Minibinder variants against a Gordonia protein

The target is the mycothiol-dependent maleylpyruvate isomerase metal-binding domain-containing protein from Gordonia.

Target sequence: MTTITRLPSDLSRLGREFDMLDTIVTMMGDERFEASADNGLPRREVIARLAHSGVELSAAVWAALDSPRTAAQPGTHATGAGESPDEVRRRLRESQRVFLDAATHLEECSPDAVINCRGVDLRPRDVVPQRIADIVLANDAVSSVWTLDEADPDSVLDALDAMVRRLEICADVAPLTITTIEGDEWTVHGGGALVHGTREFVASWLARGADDEGSLPRVRRWG

Starting binder sequence: MEELSKNAGIETLSIKKDEYGLTAPIKYQGKEYTVIGQRPDRALAASPDEELLLDVKDNKFYLR

In silico complex, binder last:
């Protein structure tokens, strides 16, 4: 058993961030949903991958509790190939229900539990913030106007933490030191080349590959 | 339904409620948008093919 003091507030924030994405995706016409976002991926694929990752993260939680559960997305691809827009929208909502069911058990984990999902090791207290990060990054990709700038500031920090955790497991990423004017600091592979700016600047770079002056280290676009 | 109008280069619209107490749809450049999210200082309005990000102040929407 472990105490996760922030769990109630993180779950509330998760609900708000998910509801915004779900409403955007529900109101979006099928033509726009099928079309490519600025990151080059169809919006349907961004959402299908988000739904799939939510089920994977949930399964990782159950595995850490010694209570394995099968992924509940039969007959589907992670990319949403072969699904209609409405089927992908429904799968997103189902992934949220599946995730919330697992998340209500996070305090049953041992204090030293490691929840591994797609090669990233998470503490029980990092699981809900990781899902929040995935949601707001997906929203940033599918909506031209409801970007990371519009997300809750704590959700932006969750996104930055999640992107750095992903870079850390990528062997082809050079050592980096990332700092913000707001006072944040991250290192990748022990620290190295400095990237400095506002949170907004750093988030834009990590999430979208933004590099207006051509001076930033190369990273893969998030998405 | 109200259409956004310009004031000093910023398009504005007084916020109105419909018969169900929800923020009424808005019109911009001949297209109808549903207000799908609203915070004290921000609102999001959507049509099937695009979204509008609106500032909220003094019971008005502003488009920038």
């Amino acid at each position: 058993m472990t105490t996760i003091t922030r769990l109630p507030s993180d779950l509330s924030r998760l609900g708000r961030e998910f509801d915004m994405l779900d409403t955007i995706v529900t109101m979006m016409g099928d033509e726009r949903f099928e079309a490519s976002a600025d990151n080059g991926l169809p919006r349907r694929e961004v959402i299908a991958r988000l739904a799939h990752s939510g089920v994977e993260l949930s399964a990782a939680v159950w595995a850490a509790l010694d209570s394995p559960r099968t992924a509940a997305q039969p007959g589907t691809h992670a990319t949403g190939a072969g699904e209609s827009p409405d089927e992908v929208r429904r799968r997103l909502r189902e992934s949220q229900r599946v995730f919330l069911d697992a998340a209500t058990h996070l305090e049953e984990c041992s204090p030293d539990a490691v929840i591994n999902c797609r090669g990233v090791d998470l503490r029980p207290r990092d699981v809900v913030p990781q899902r929040i990060a995935d949601i707001v990054l997906a929203n940033d990709a599918v909506s031209s106007v409801w970007t990371l700038d519009e997300a809750d500031p704590d959700s932006v920090l969750d996104a930055l933490d999640a992107m750095v955790r992903r870079l850390e497991i990528c062997a082809d990423v050079a050592p980096l030191t990332i700092t913000t004017i707001e006072g944040d600091e991250w290192t990748v592979h022990g620290g190295g080349a400095l990237v400095h700016g506002t949170r907004e600047f750093v988030a834009s770079w990590l999430a979208r590959g933004a590099d207006d002056e051509g001076s930033l280290p190369r990273v893969r676009r998030w998405g | 339904m109200e259409e956004l109008s310009k004031n000093a280069g910023i398009e504005t619209l007084s916020i109105k409620k419909d018969e169900y107490g929800l923020t009424a749809p808005i019109k911009y450049q001949g297209k109808e948008y549903t207000v799908i999210g609203q915070r004290p200082d921000r609102a999001l309005a959507a049509s099937p093919d695009e979204e509008l990000l609106l500032d909220v102040k003094d019971n008005k929407f502003y488009l920038r």

Nothing here is measured in a lab: every structure and every outcome is a computed prediction.

Problem: What does Leu44→Ile + Glu50→Asp + Leu53→Ala do to the starting binder?

Solution: Predicted binding is improved, and this becomes the working design. Ile44 keeps target Trp146 and trades target Ile24 for Glu150. Ala53 only grazes target Val145, where leucine lay against target Val145, Trp146 and Glu150, and position 50 still just brushes target Arg32. Less bulk may let the binder settle differently, but no single mutation can take the credit.

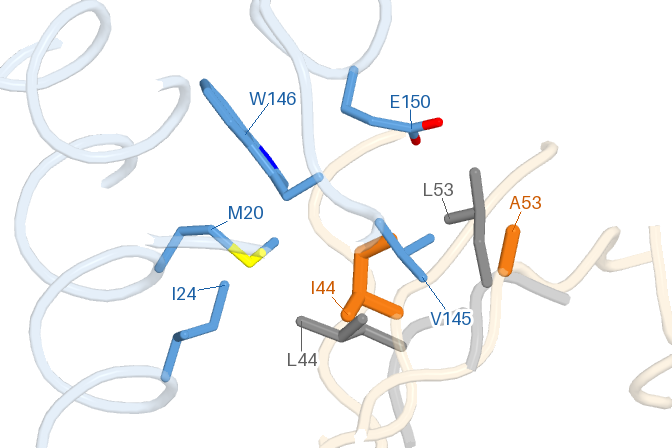
Leu44→Ile + Leu53→Ala, with old side chains gray, new ones orange, and target Met20, Ile24, Val145, Trp146 and Glu150 blue. The close-ups each come from a single predicted structure, whose polar contacts are dashed; some don't hold up in repeat predictions, and the text doesn't count them.

Problem: How does the working design fare with Tyr20→Phe + Asp49→Ser?

Solution: It ranks lower, so both mutations are dropped. Either ring rests on target Arg16, and position 49 hardly reaches target Arg32 before or after. A hydroxyl and a negative charge disappear near arginines, but the contacts do not explain the decline.

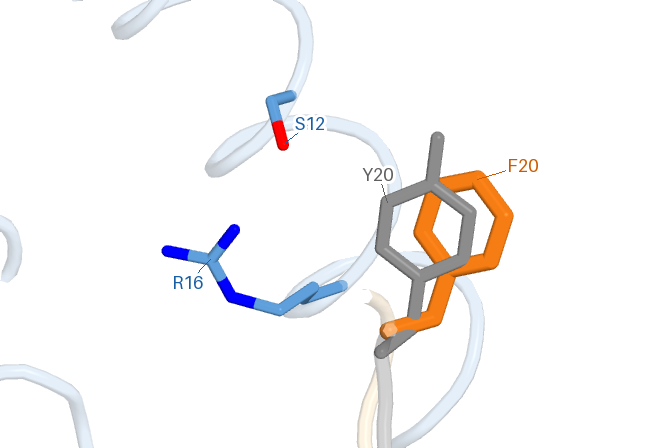
Tyr20→Phe beside target Ser12 and Arg16.

Problem: What follows from Ala53→Tyr?

Solution: Predicted binding is sharply reduced, and alanine stays. The tyrosine presses against target Glu150 and hydrogen-bonds to it, while binder Ile44 loses its contact with that glutamate and binder Arg64 its salt bridge. The large ring seems to displace more than it adds.

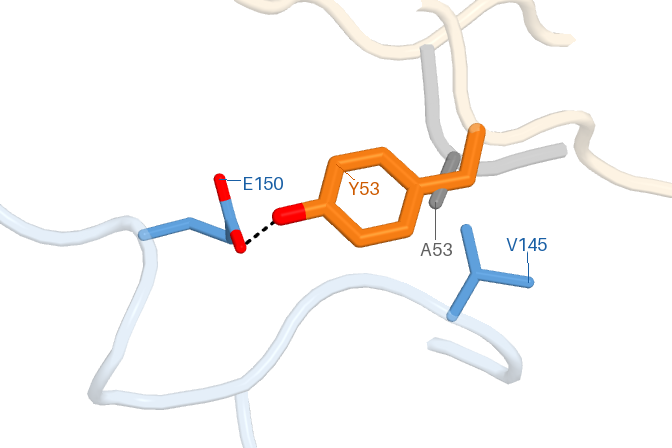
Ala53→Tyr with target Val145 and Glu150.

Problem: Where does Gln38→Tyr rank?

Solution: Below the working design, which is kept. Glutamine touches target Arg16 and Met20 and hydrogen-bonds to the Arg16 backbone, whereas tyrosine retains only Met20. Binder Tyr20, Arg39 and Ile44 each lose a contact too, suggesting that this loop accommodates a flexible amide more easily than a ring.

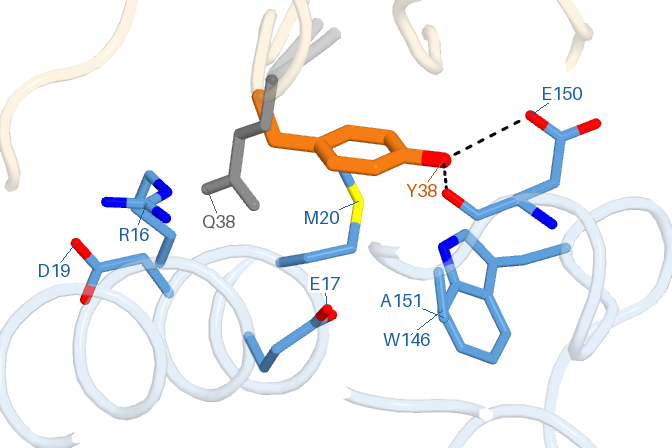
Gln38→Tyr near target Arg16, Glu17, Met20 and Glu150.

Problem: What happens with Ile44→Leu + Glu51→Arg + Arg64→Pro?

Solution: The variant is far less likely to bind, by the model, and is set aside. It cannot be placed reliably on the target, so its contacts are unknown. Binder Glu51 and Arg64 had formed salt bridges with target Arg32 and Glu150, respectively. Removing both and putting a positive charge near Arg32 is a plausible cause, though the three effects cannot be separated.

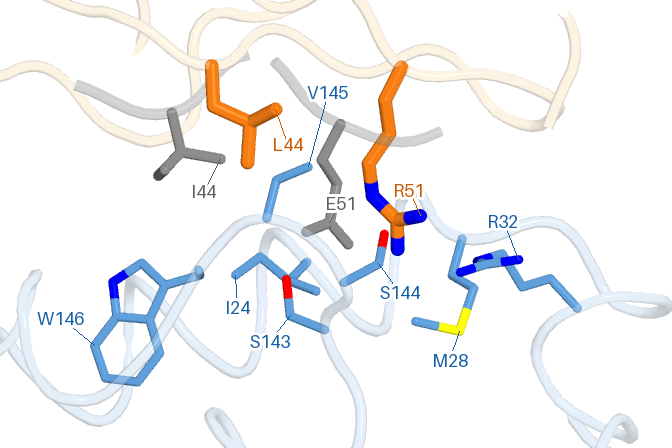
Ile44→Leu + Glu51→Arg with target Ile24, Arg32, Val145 and Trp146.

Problem: What is the effect of Ala46→Leu?

Solution: The variant ranks higher and becomes the working design. Alanine reaches only target Met27, while leucine spans Thr23, Ile24 and Met27 on that helix. Binder Ile44 also regains target Ile24, although binder Thr34 slips off Met27. The longer side chain probably covers this largely nonpolar patch more fully.

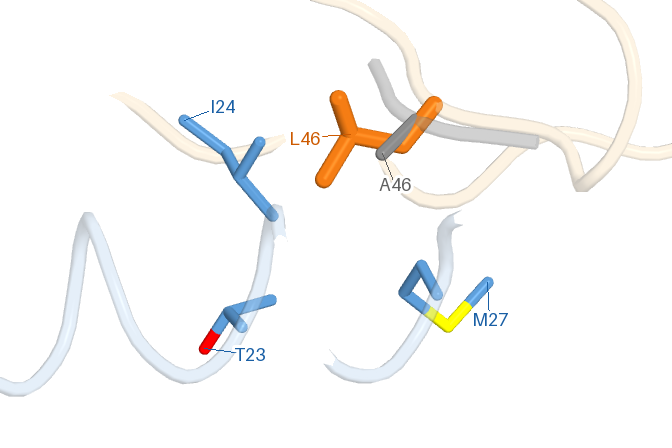
Ala46→Leu facing target Thr23, Ile24 and Met27.

Problem: How does Glu19→Pro + Thr23→Ile + Arg39→Lys in the binder compare?

Solution: Predicted binding is essentially unchanged, and the mutations are not kept. Pro19 just skims target Arg16, and binder position 23 has no lasting contact either way. Lys39 loses target Pro153 but preserves the hydrogen bonds to the backbone of target Asp149 and Ala151.

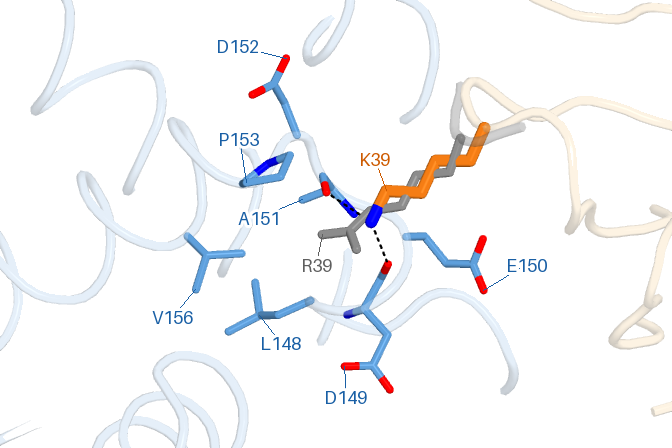
Arg39→Lys by target Asp149, Ala151 and Pro153.

Problem: What does Leu52→Ala do?

Solution: The design ranks far worse, so leucine remains. Leu52 scarcely meets target Val145, yet without it the model finds no dependable arrangement of the complex. Direct contacts cannot account for this; the leucine may support the binder's own fold.

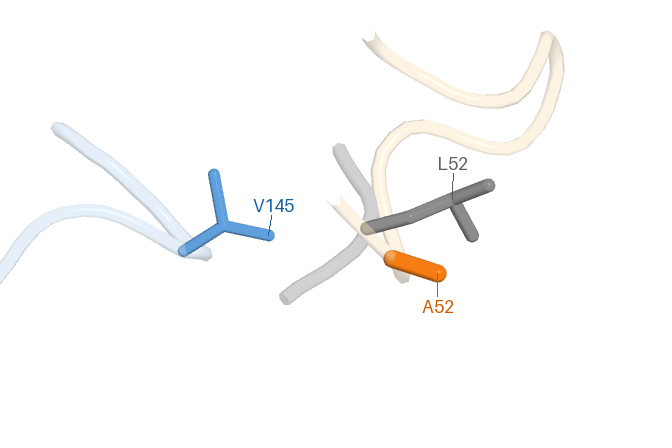
Leu52→Ala with target Val145.

Problem: What comes of Ile36→Leu + Glu51→Thr?

Solution: The pair scores below the working design and is discarded. Leu36 holds target Met20 and Thr23 but loses Ile24. Thr51 keeps only target Val145, giving up the salt bridge to target Arg32 and hydrogen bonds to target Ser143 and Ser144. A short, neutral side chain probably cannot sustain that network, though either mutation may contribute.

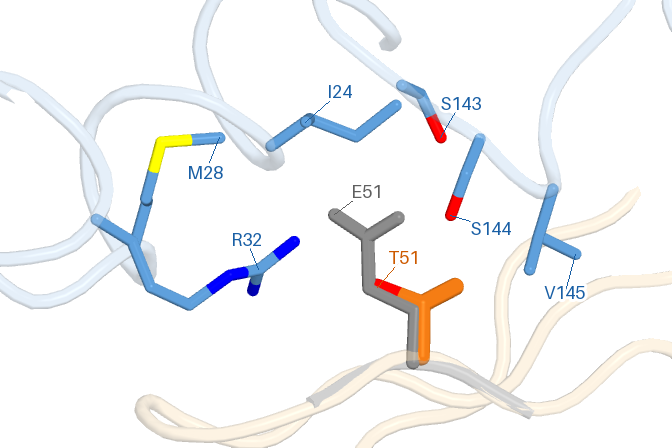
Glu51→Thr among target Arg32, Ser143, Ser144 and Val145.

Problem: How does Thr34→Leu turn out?

Solution: Predicted binding is improved, and Leu34 is carried forward. Threonine brushes target Met27, and leucine brushes both target Thr23 and Met27. A more hydrophobic residue may suit the edge of this patch, but such light contacts explain little.

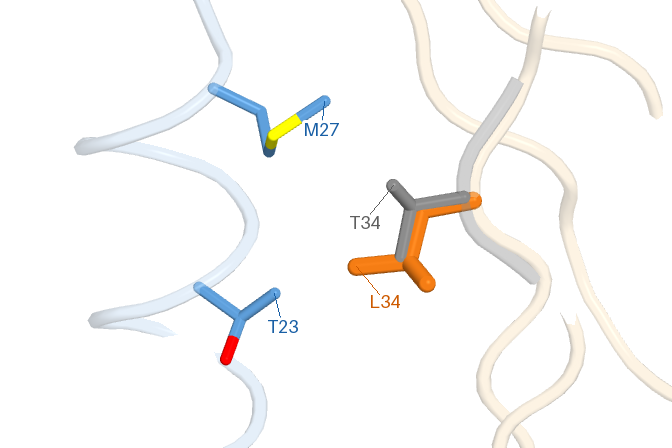
Thr34→Leu next to target Thr23 and Met27.

Problem: What is the result of Gln38→Pro?

Solution: It ranks lower, and glutamine is retained. In the current working design, Gln38 hydrogen-bonds to target Glu17 and the Glu150 backbone and touches target Ala151 and Asp152. Proline meets only target Met20, and binder Arg39 loses part of its hold. As with tyrosine, the missing amide may be the cost.

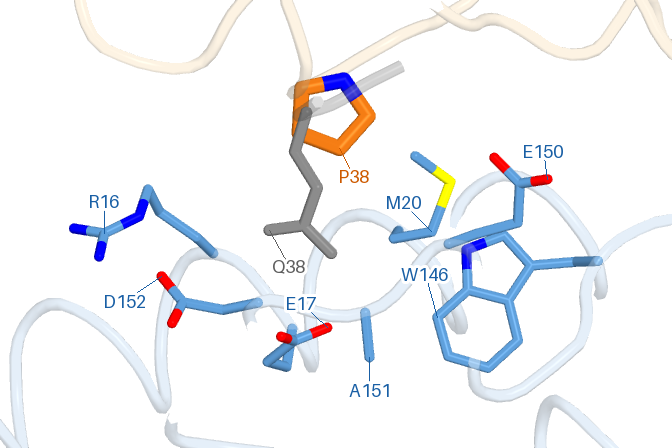
Gln38→Pro amid target Glu17, Met20, Glu150, Ala151 and Asp152.

Problem: With binder Leu34 in place, how does Leu52→Ala fare?

Solution: Predicted binding is again greatly reduced, and Leu52 stays. This time the complex can be modelled: position 52 still grazes target Val145, binder Ala53 loses that residue, and binder Leu34 gains target Met27. So large a drop from such small shifts again suggests a structural role.

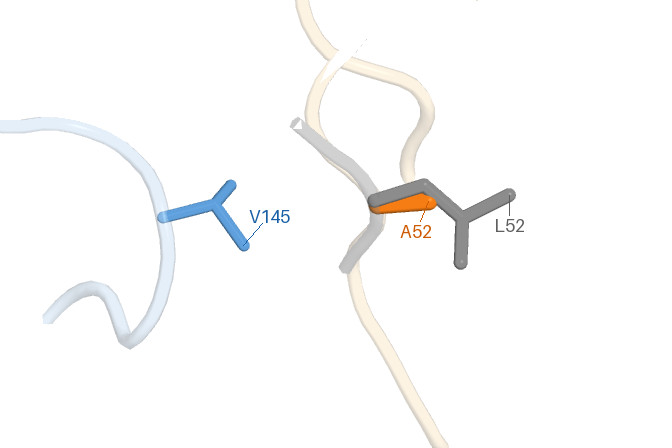
Leu52→Ala alongside target Val145.

Problem: Where does Arg39→Lys + Asp50→Glu leave the design?

Solution: It ranks worse, so neither is adopted. Lys39 keeps both hydrogen bonds to the target backbone but loses target Pro153 and a salt bridge that arginine now makes with target Glu200. Binder Gln38 also changes partners, while position 50 remains at the fringe of target Arg32. The trial does not show which mutation is responsible.

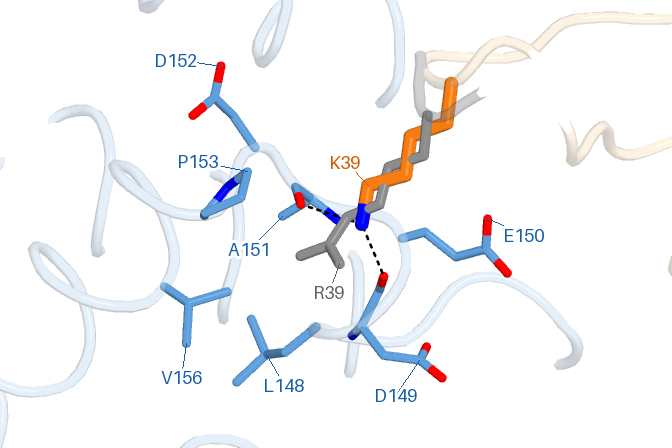
Arg39→Lys with target Asp149, Glu150, Ala151 and Pro153.

Problem: What about Ser47→Thr?

Solution: It ranks about level with the working design, which keeps serine. Both residues make only glancing contact with target Met27 and Arg32, so the added methyl group apparently has little to engage.

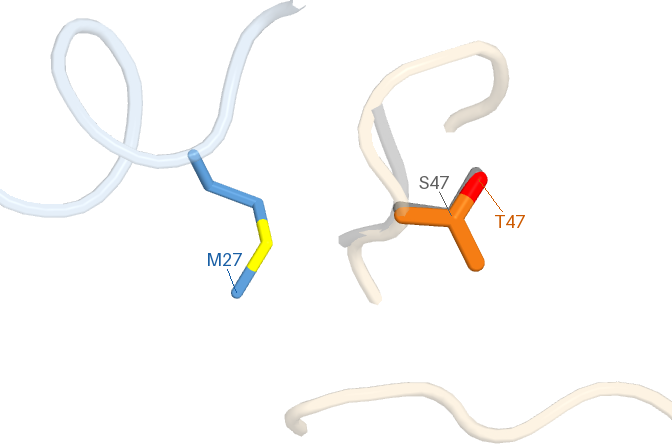
Ser47→Thr near target Met27.

Problem: How does the model respond to Gly37→Ser?

Solution: Predicted binding is about the same, and glycine stays. Either residue only skims target Met20, so a small side chain seems to be tolerated without adding anything.

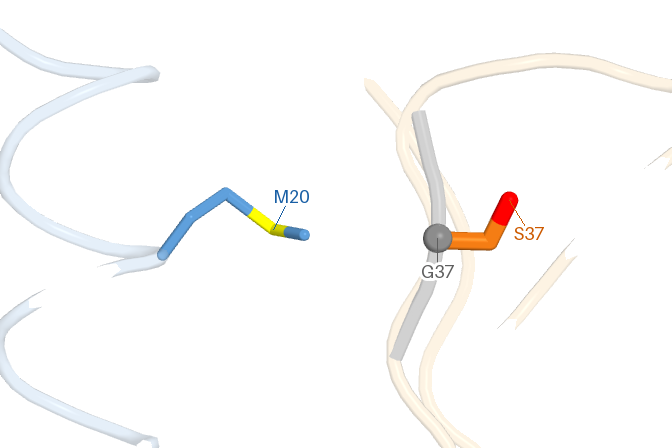
Gly37→Ser beside target Met20.

Problem: What does Ser47→His + Asp50→Gly + Ala53→Arg bring?

Solution: The variant scores far below the working design and is dropped. Positions 47 and 50 remain peripheral. Arg53 adds a hydrogen bond to the backbone of target Val145, but binder Ile36 loses target Ile24, and binder Gln38 loses target Glu150 and Ala151. Crowding at position 53 would fit the tyrosine trial, although the other two mutations may matter as well.

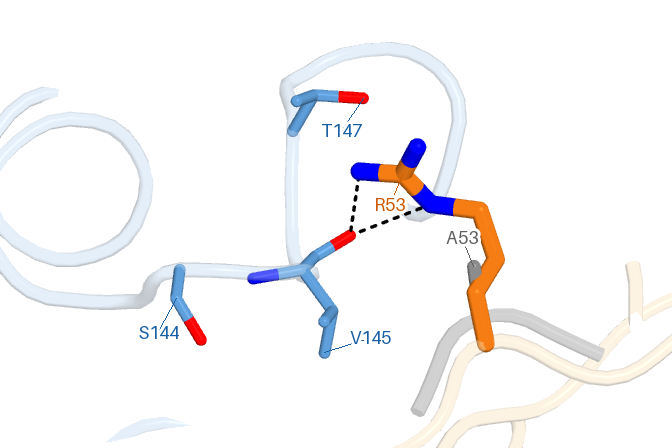
Ala53→Arg by target Ser144, Val145 and Thr147.

Problem: How does Pro25→Ile + Arg39→Lys compare?

Solution: It ranks better and becomes the working design. Position 25 makes no steady contact with the target in either form. Lys39 keeps its hydrogen bonds to target Asp149 and Ala151 while losing target Pro153 and Glu200, and binder Leu34 settles onto target Met27. These contacts offer no clear explanation. Isoleucine generally suits a strand better than proline and may steady the fold, but neither mutation is tested alone.

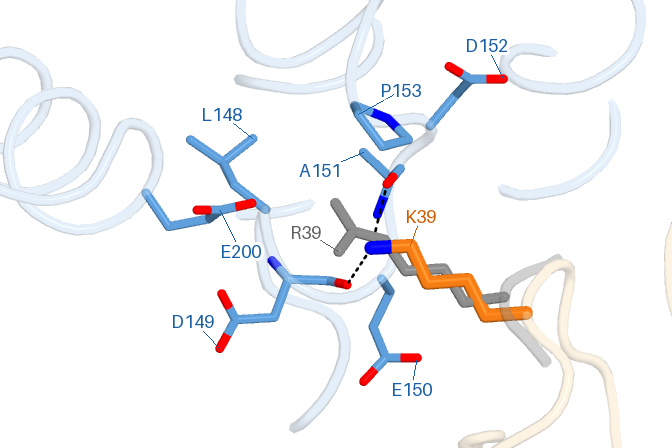
Arg39→Lys near target Asp149, Ala151, Pro153 and Glu200.

This design is the best overall, ranking far above the start with a confidently predicted interface. It carries Pro25→Ile + Thr34→Leu + Arg39→Lys + Leu44→Ile + Ala46→Leu + Glu50→Asp + Leu53→Ala.

Final binder sequence: MEELSKNAGIETLSIKKDEYGLTAIIKYQGKEYLVIGQKPDRAIALSPDDELALDVKDNKFYLR

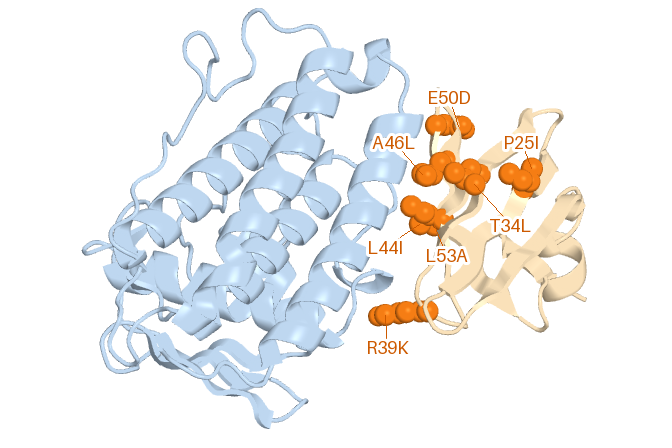
The final complex, with the target pale blue, the binder pale orange, and side chains that differ from the start as orange spheres.

The predictions favor a hydrophobic center with polar anchors around it. Binder Leu34, Ile36 and Leu46 cover the target helix from Met20 to Met27, while binder Ile44 and a small Ala53 meet the target surface around Val145. On one side, an acidic binder Glu51 engages target Arg32, Ser143 and Ser144, and the backbone of binder Pro48 hydrogen-bonds to target Gly29. On the other, binder Arg42 and Arg64 pair with target Glu150, and binder Gln38 and a lysine or arginine at position 39 hydrogen-bond to the target backbone from Asp149 to Ala151.

The predictions disfavor bulk at binder position 53, tyrosine or proline at 38, and probably the loss of glutamate at 51, which is only changed alongside other mutations. They also argue strongly against trimming binder Leu52 to alanine, however little of the target it touches.